# Mutating a minibinder against the BRDT NET domain

The starting design was a 94-residue minibinder that laid a four-stranded sheet against the NET domain of human bromodomain testis-specific protein (BRDT). All structures and binding outcomes described here came from computation, and none was measured.

Target sequence: KSEDEDNAKPMNYDEKRQLSLNINKLPGDKLGRVVHIIQSREPSLSNSNPDEIEIDFETLKASTLRELEKYVSACLRKRPLKP

Starting design: PSLEERVIAMLIREAIREVRRWRREGAKRRRFRRRVPLFDERRGILTIIEVIIVFRRDEGGEEEIDAYIIVNRFTPNRTTFRFINISRILANVQ

Backbone model:
């Protein structure tokens, strides 16, 4: 659990920016999982407004970012091609 | 209200209109996405405000709506997201 978080490979600025762009490509039914991953792994983002969160990728733990990257990559790999 | 707030309100109104239309049509599955880029030349900040909706109706006729407003800000050294879950707002529209 916590050791997995400590062992995650740091994500550099270019990787964070690409992850951000890829999240923007997700359909709405996949975005709920993105929010869930962040809220569950970043307890400081739990607040009184569960319908609205603001995320600075520079403050997220490397383990959180890598879990997001894994999920988002899988989602985009399965998308059918569209014109 | 700020320009950003006005755009968010406009996108929510548009999302409401789309959901009402899909209900009238008896739709089983619909998707909607719209992007509004805002560029602040003075500060070099690009803000992209987007509404994203997935509307589904299951075999029992139950409606499922997954919808978000996403506000992305891009500065030279930083990227932030603001996620606003509007699913409940859209579900409660008549």
């Amino acid at each position: 659990k916590s050791e997995d978080e400590d062992n995650a490979k740091p994500m550099n600025y270019d990787e964070k920016r690409q992850l951000s762009l890829n999240i923007n490509k997700l359909p709405g039914d996949k975005l709920g999982r993105v929010v869930h991953i962040i809220q569950s792994r970043e307890p400081s983002l739990s607040n009184s407004n569960p319908d609205e969160i603001e995320i600075d990728f520079e403050t997220l733990k490397a383990s959180t970012l890598r879990e997001l990257e894994k999920y988002v990559s899988a989602c985009l790999r399965k998308r059918p091609l569209k014109p | 209200p700020s320009l950003e707030e006005r755009v968010i309100a406009m996108l929510i109104r548009e999302a409401i209109r789309e959901v009402r239309r899909w209900r009238r049509e008896g739709a089983k599955r619909r998707r909607f996405r719209r992007r509004v880029p805002l560029f602040d030349e003075r500060r070099g900040i690009l803000t992209i405000i987007e509404v994203i909706i997935v509307f589904r109706r299951d075999e029992g006729g139950e409606e499922e709506i997954d919808a978000y407003i996403i506000v992305n800000r891009f500065t030279p050294n930083r990227t932030t997201f603001r996620f606003i879950n509007i699913s409940r707002i859209l579900a409660n529209v008549q």

The binder's fourth strand ran alongside a target strand, with binder F81, F83 and N85 making backbone hydrogen bonds to target I55, I53 and D51, respectively. The two phenylalanines met hydrophobic target residues, including I23, V35 and F57, while nearby binder arginines formed salt bridges with target D51, E52 and D56. The other strands covered the target's helices and the loop around its P27.

Each step mutated the incumbent, the best design up to that point. Mutations were carried forward only when the variant displaced it.

## Step 1: T80G

Binder T80, in strand 4, rested against target D56. Replacing it with glycine was predicted to be neutral, and the starting design remained the incumbent. G80 only grazed target I55 and D56, which suggested that the threonine side chain had contributed little.

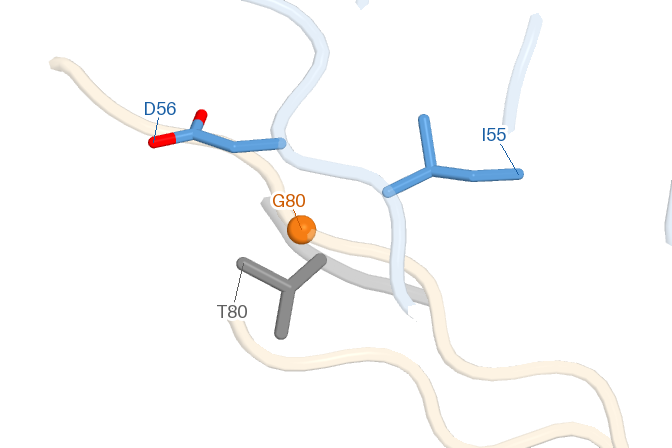
T80G beside target I55 and D56, with the old side chain in gray, the new residue in orange and target residues in blue. Throughout, dashed lines are the polar contacts of just the one model drawn; a bond that most other predictions lack is treated as absent in the text.

## Step 2: P76S+F81Y

The backbone of binder P76, in a loop, hydrogen-bonded to target Y13, and F81 sat among target S20, I23, N24 and F57. The double mutant was neither a better nor a poorer predicted binder and was set aside. S76 lost the bond to target Y13, while Y81 gained hydrogen bonding to target S20. These changes may have offset each other, or both may have mattered little.

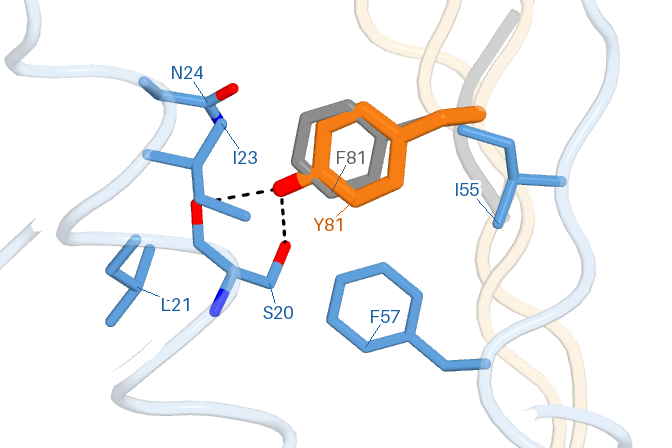
F81Y among target S20, I23, N24 and F57.

## Step 3: T80K+F81Y

The same tyrosine substitution was combined with lysine in place of binder T80, the neighbor of target D56. Predicted binding was about unchanged, so the incumbent stood. K80 lay against target D56 without forming a salt bridge, and Y81 again bonded to target S20. In neither pairing did the added hydroxyl appear to offer an advantage.

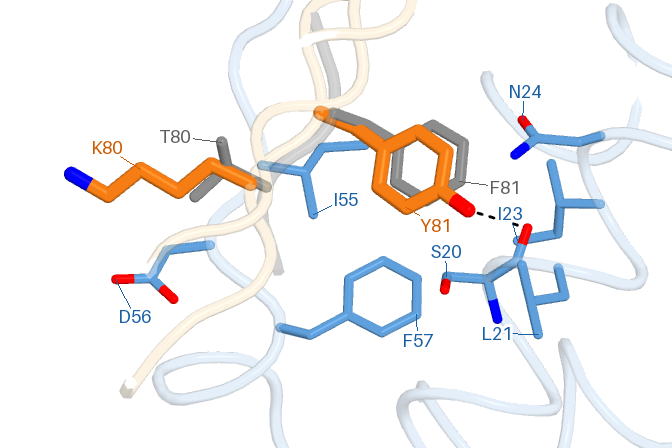
T80K+F81Y with target S20, I23, D56 and F57.

## Step 4: I70L

Binder I70, in strand 3, touched target L31. The mutation to leucine was predicted to be strongly beneficial, and the variant became the incumbent. L70 kept that contact and also reached target N24, which gained a hydrogen bond from binder E50. Leucine has the same volume as isoleucine but branches farther from the backbone, so the gain probably came from a shape better matched to this patch. With no accompanying mutation, the effect could be assigned to this position.

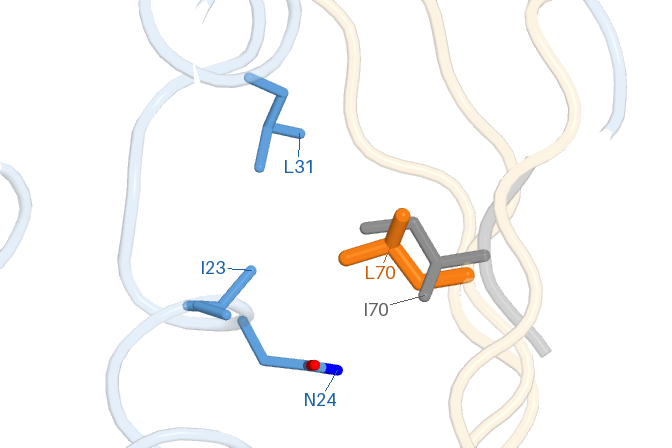
I70L near target I23, N24 and L31.

## Step 5: E50S+F81I

Binder E50, in strand 2, hydrogen-bonded to target N24, and F81 contacted target I23, N24 and F57. The variant was a better predicted binder, and both mutations were carried forward. S50 kept the bond to target N24, which binder R35 now also engaged. I81 preserved the strand pairing and the contacts with target I23 and F57, but left N24. Smaller side chains may have eased crowding around that asparagine, although neither mutation was tested alone.

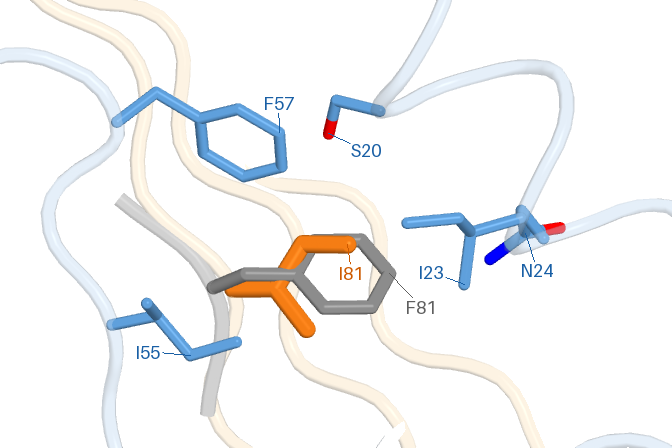
F81I with target I23, N24, I55 and F57.

## Step 6: R33M+T79D

Binder R33, in strand 1, hydrogen-bonded to the target backbone at N24, K25 and L26, while T79, in strand 4, lay against target Y13, K16 and F57. The pair was predicted to be neutral and was not kept. M33 lost those hydrogen bonds, whereas D79 formed a salt bridge with target R17. A gain at one site could have masked a loss at the other.

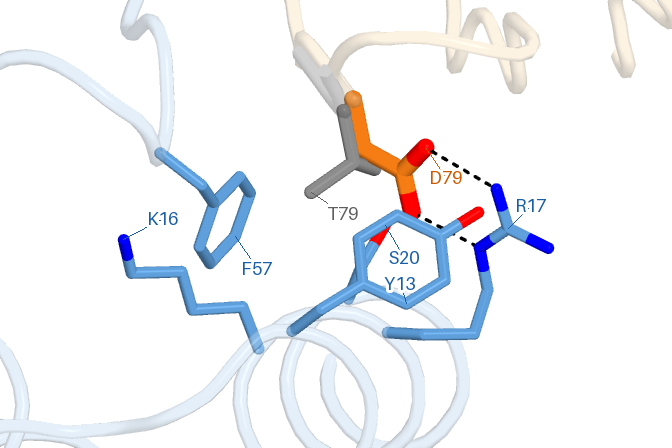
T79D among target Y13, K16, R17, S20 and F57.

## Step 7: V54S

In strand 2, binder V54 covered target P27, G28 and D29. Serine made no appreciable difference to predicted binding, and valine stayed. S54 hydrogen-bonded to target G28 and D29, while binder L70 lost contact with target L31. The site seemed to accept either a small polar or a small hydrophobic residue.

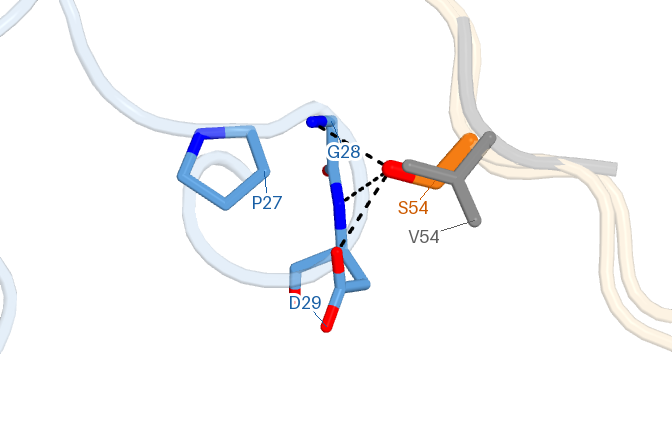
V54S beside target P27, G28 and D29.

## Step 8: D66Y+T80A

Binder D66, in strand 3, adjoined target G28 and D29, and T80 touched target D56. The prediction was neutral, leaving the incumbent in place. Y66 met the same residues as the aspartate, and A80 made only glancing contact. Removing a negative charge beside target D29 might have been expected to help, but no net benefit appeared.

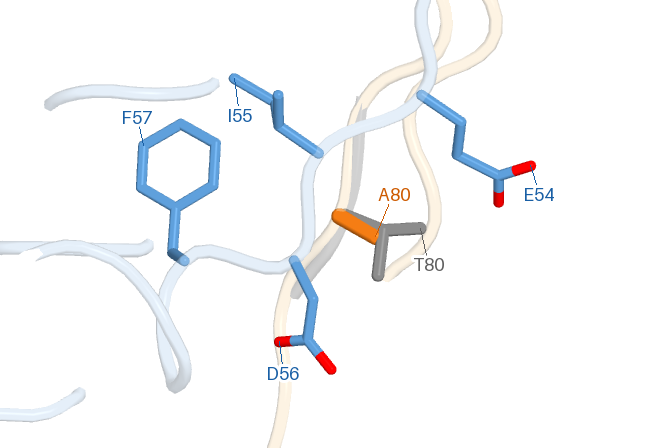
T80A near target E54, I55, D56 and F57.

## Step 9: N77S

The binder loop residue N77 made only marginal contact with target Y13 and E58. Its mutation to serine was predicted to be neutral and was dropped. S77 was just as peripheral, which probably explained the indifference.

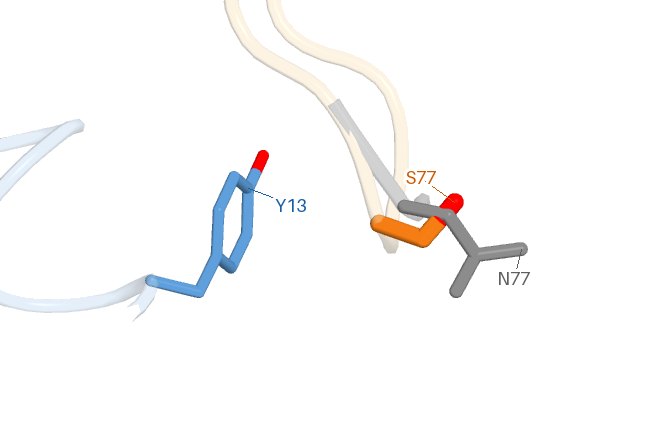
N77S near target Y13.

## Step 10: R35H+T75I

Binder R35, in strand 1, hydrogen-bonded to target N24, and the backbone of T75, in strand 3, bonded to target Y13. This variant was a comparable predicted binder and was not adopted. Both interactions survived, plausibly because histidine can also form hydrogen bonds and a backbone bond needs no particular side chain. Binder R33 lost its bonds to target K25 and L26 without evident cost.

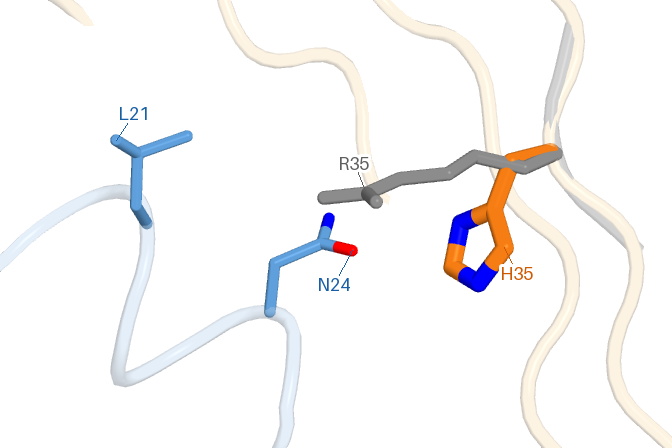
R35H with target L21 and N24.

## Step 11: Y68W+T79P

Binder Y68, in strand 3, leaned on target L31, and T79 on target Y13, K16 and F57. Together the mutations were predicted to be neutral, so the incumbent held. W68 spread across target G28, L31, G32 and V35 and hydrogen-bonded to the G28 backbone, while P79 added contact with target R17. Binder R35 and L70 both lost their interactions with target N24, however, which may have canceled any gain.

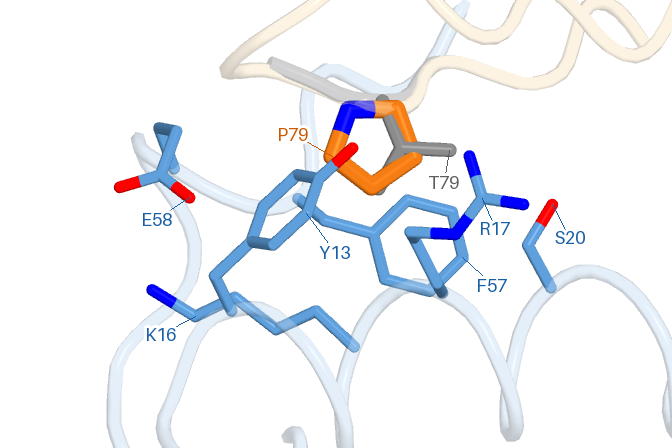
T79P among target Y13, K16, R17 and F57.

## Step 12: R35T+Y68W

Here tryptophan replaced binder Y68 over target L31, and threonine replaced R35, a hydrogen-bond partner of target N24. The result was a slightly better predicted binder, which became the incumbent. W68 made the same broad contacts as in step 11, and although T35 scarcely reached target N24, binder L70 stayed against it. The larger ring may have helped by covering more of the target helix. Since Y68W had been neutral alongside T79P and was never isolated, the credit belonged to the pair.

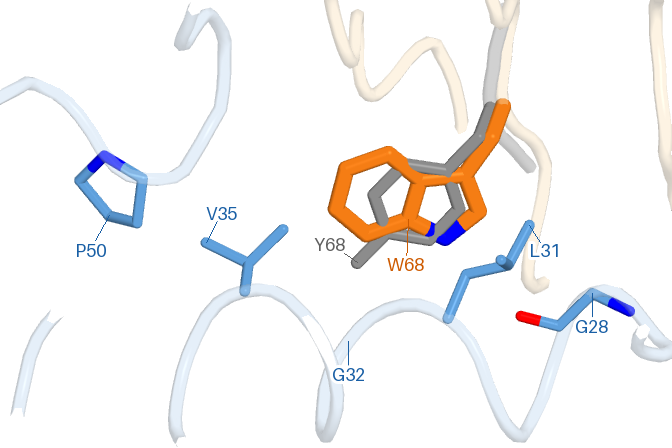
Y68W against target G28, L31, G32 and V35.

## Step 13: D66H+N77D

Binder D66 touched target D29, and N77 lay at the fringe near target Y13 and E58. Predicted binding hardly moved, and neither mutation was retained. H66 added contact with target G28, while D77 remained marginal. As in steps 8 and 9, these positions appeared tolerant.

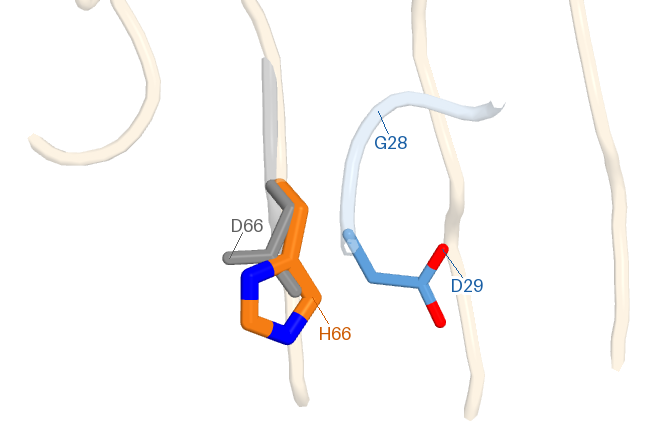
D66H beside target G28 and D29.

## Step 14: R82K

Binder R82, in strand 4, lay along target E54. Lysine was predicted to be neutral, and arginine was kept. K82 contacted target E52 and E54 and formed a salt bridge with E52. Both side chains are long and positive, so they probably suited this acidic strand about equally.

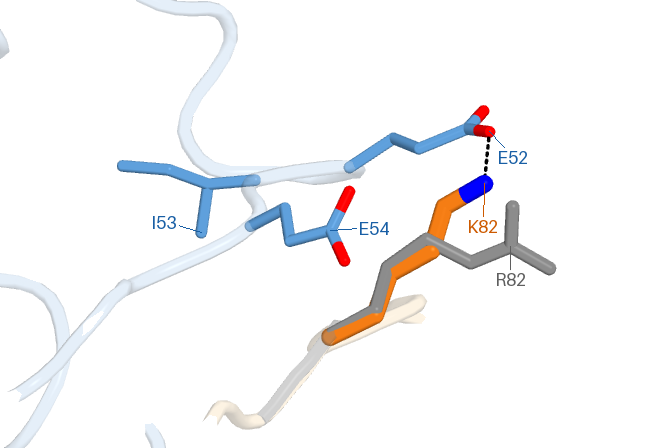
R82K with target E52, I53 and E54.

## Step 15: R29H+N85H

Binder R29, in strand 1, brushed target D29, and N85 held target D51 through packing and hydrogen bonds. The double mutant was an equivalent predicted binder and did not displace the incumbent. H29 had no consistent target contact, and H85 reproduced the asparagine's interactions, so little of importance seemed to have changed.

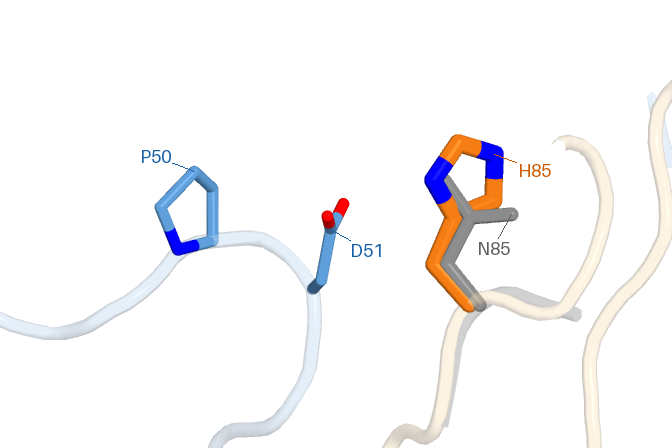
N85H near target P50 and D51.

## Step 16: I52W+N85R

Binder I52, in strand 2, nestled against target N24, P27 and L31, while N85 bonded to target D51. The combination was predicted to be deleterious and was rejected. W52 lay against target L26, P27, G28 and L31 and bonded to the N24 backbone, while binder R33 lost its hold on target K25 and L26. R85 kept only the backbone part of the hydrogen bonding to target D51.

Tryptophan may have been too bulky beside the target loop, but N85R could also have been responsible. The changes at binder R33 were an unlikely sole cause, since step 10 had tolerated similar losses.

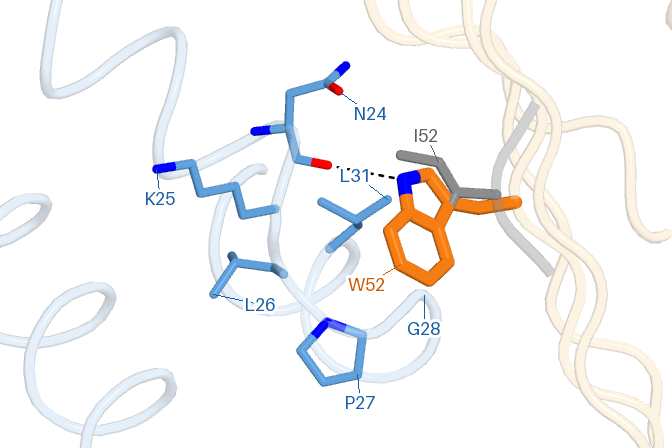
I52W among target N24, L26, P27, G28 and L31.

## Step 17: N72Q+R78G

Binder N72, in strand 3, hydrogen-bonded to target S20, and R78, in strand 4, touched target E58 and formed a salt bridge with D56. The pair was predicted to be neutral, and the incumbent remained. Q72 extended its hydrogen bonding to target N24, while G78 gave up the salt bridge. The two effects may have balanced, or each may have been small.

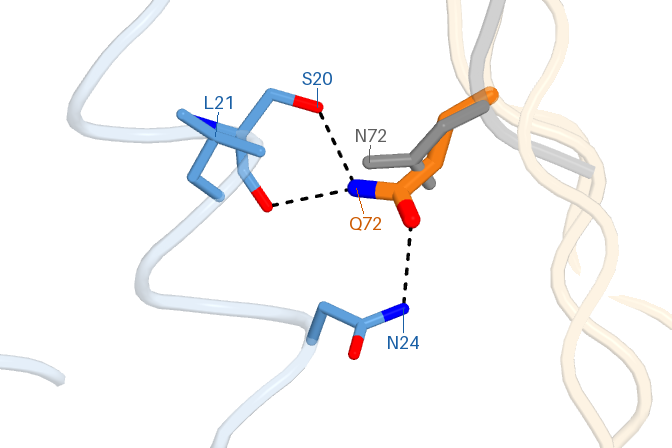
N72Q with target S20, L21 and N24.

## The final design

The best design was the incumbent from step 12, carrying R35T+E50S+Y68W+I70L+F81I. It was a far better predicted binder than the start, and its interface was modeled with confidence.

Final sequence: PSLEERVIAMLIREAIREVRRWRREGAKRRRFRRTVPLFDERRGILTIISVIIVFRRDEGGEEEIDAWILVNRFTPNRTTIRFINISRILANVQ

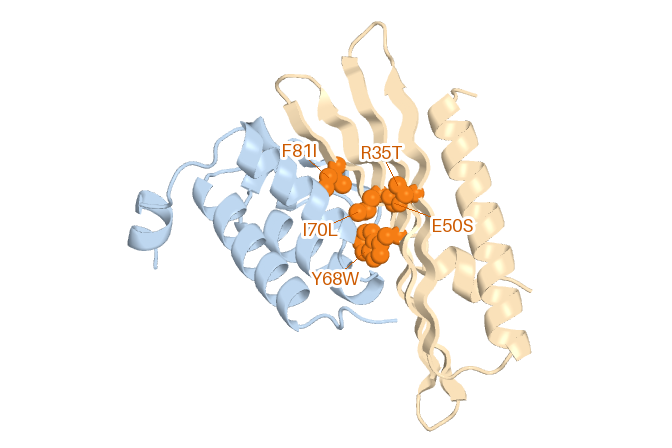
The final complex, with the target in pale blue, the binder in pale orange and side chains that differ from the start as orange spheres.

## What the target wants from a binder

The predictions favored a binder strand paired with the target's strand, with hydrophobic binder residues I81 and F83 facing target I23, V35 and F57. The clearest side-chain preference was for leucine over isoleucine at binder position 70, against target N24 and L31. Serine at binder position 50 with isoleucine at 81 was also favored, as was, slightly, tryptophan at 68 with threonine at 35. Binder F83 was never varied, so its importance was inferred from contacts alone.

The predictions disfavored tryptophan at binder position 52 combined with arginine at 85, leaving isoleucine at 52 and asparagine or histidine at 85 as the safer choices. Binder positions 54, 66, 77, 80 and 82 tolerated the substitutions tried, and extra hydrogen bonds or salt bridges did not reliably improve predicted binding. The favored designs preserved the strand pairing and fitted well-shaped side chains around target I23, N24 and L31.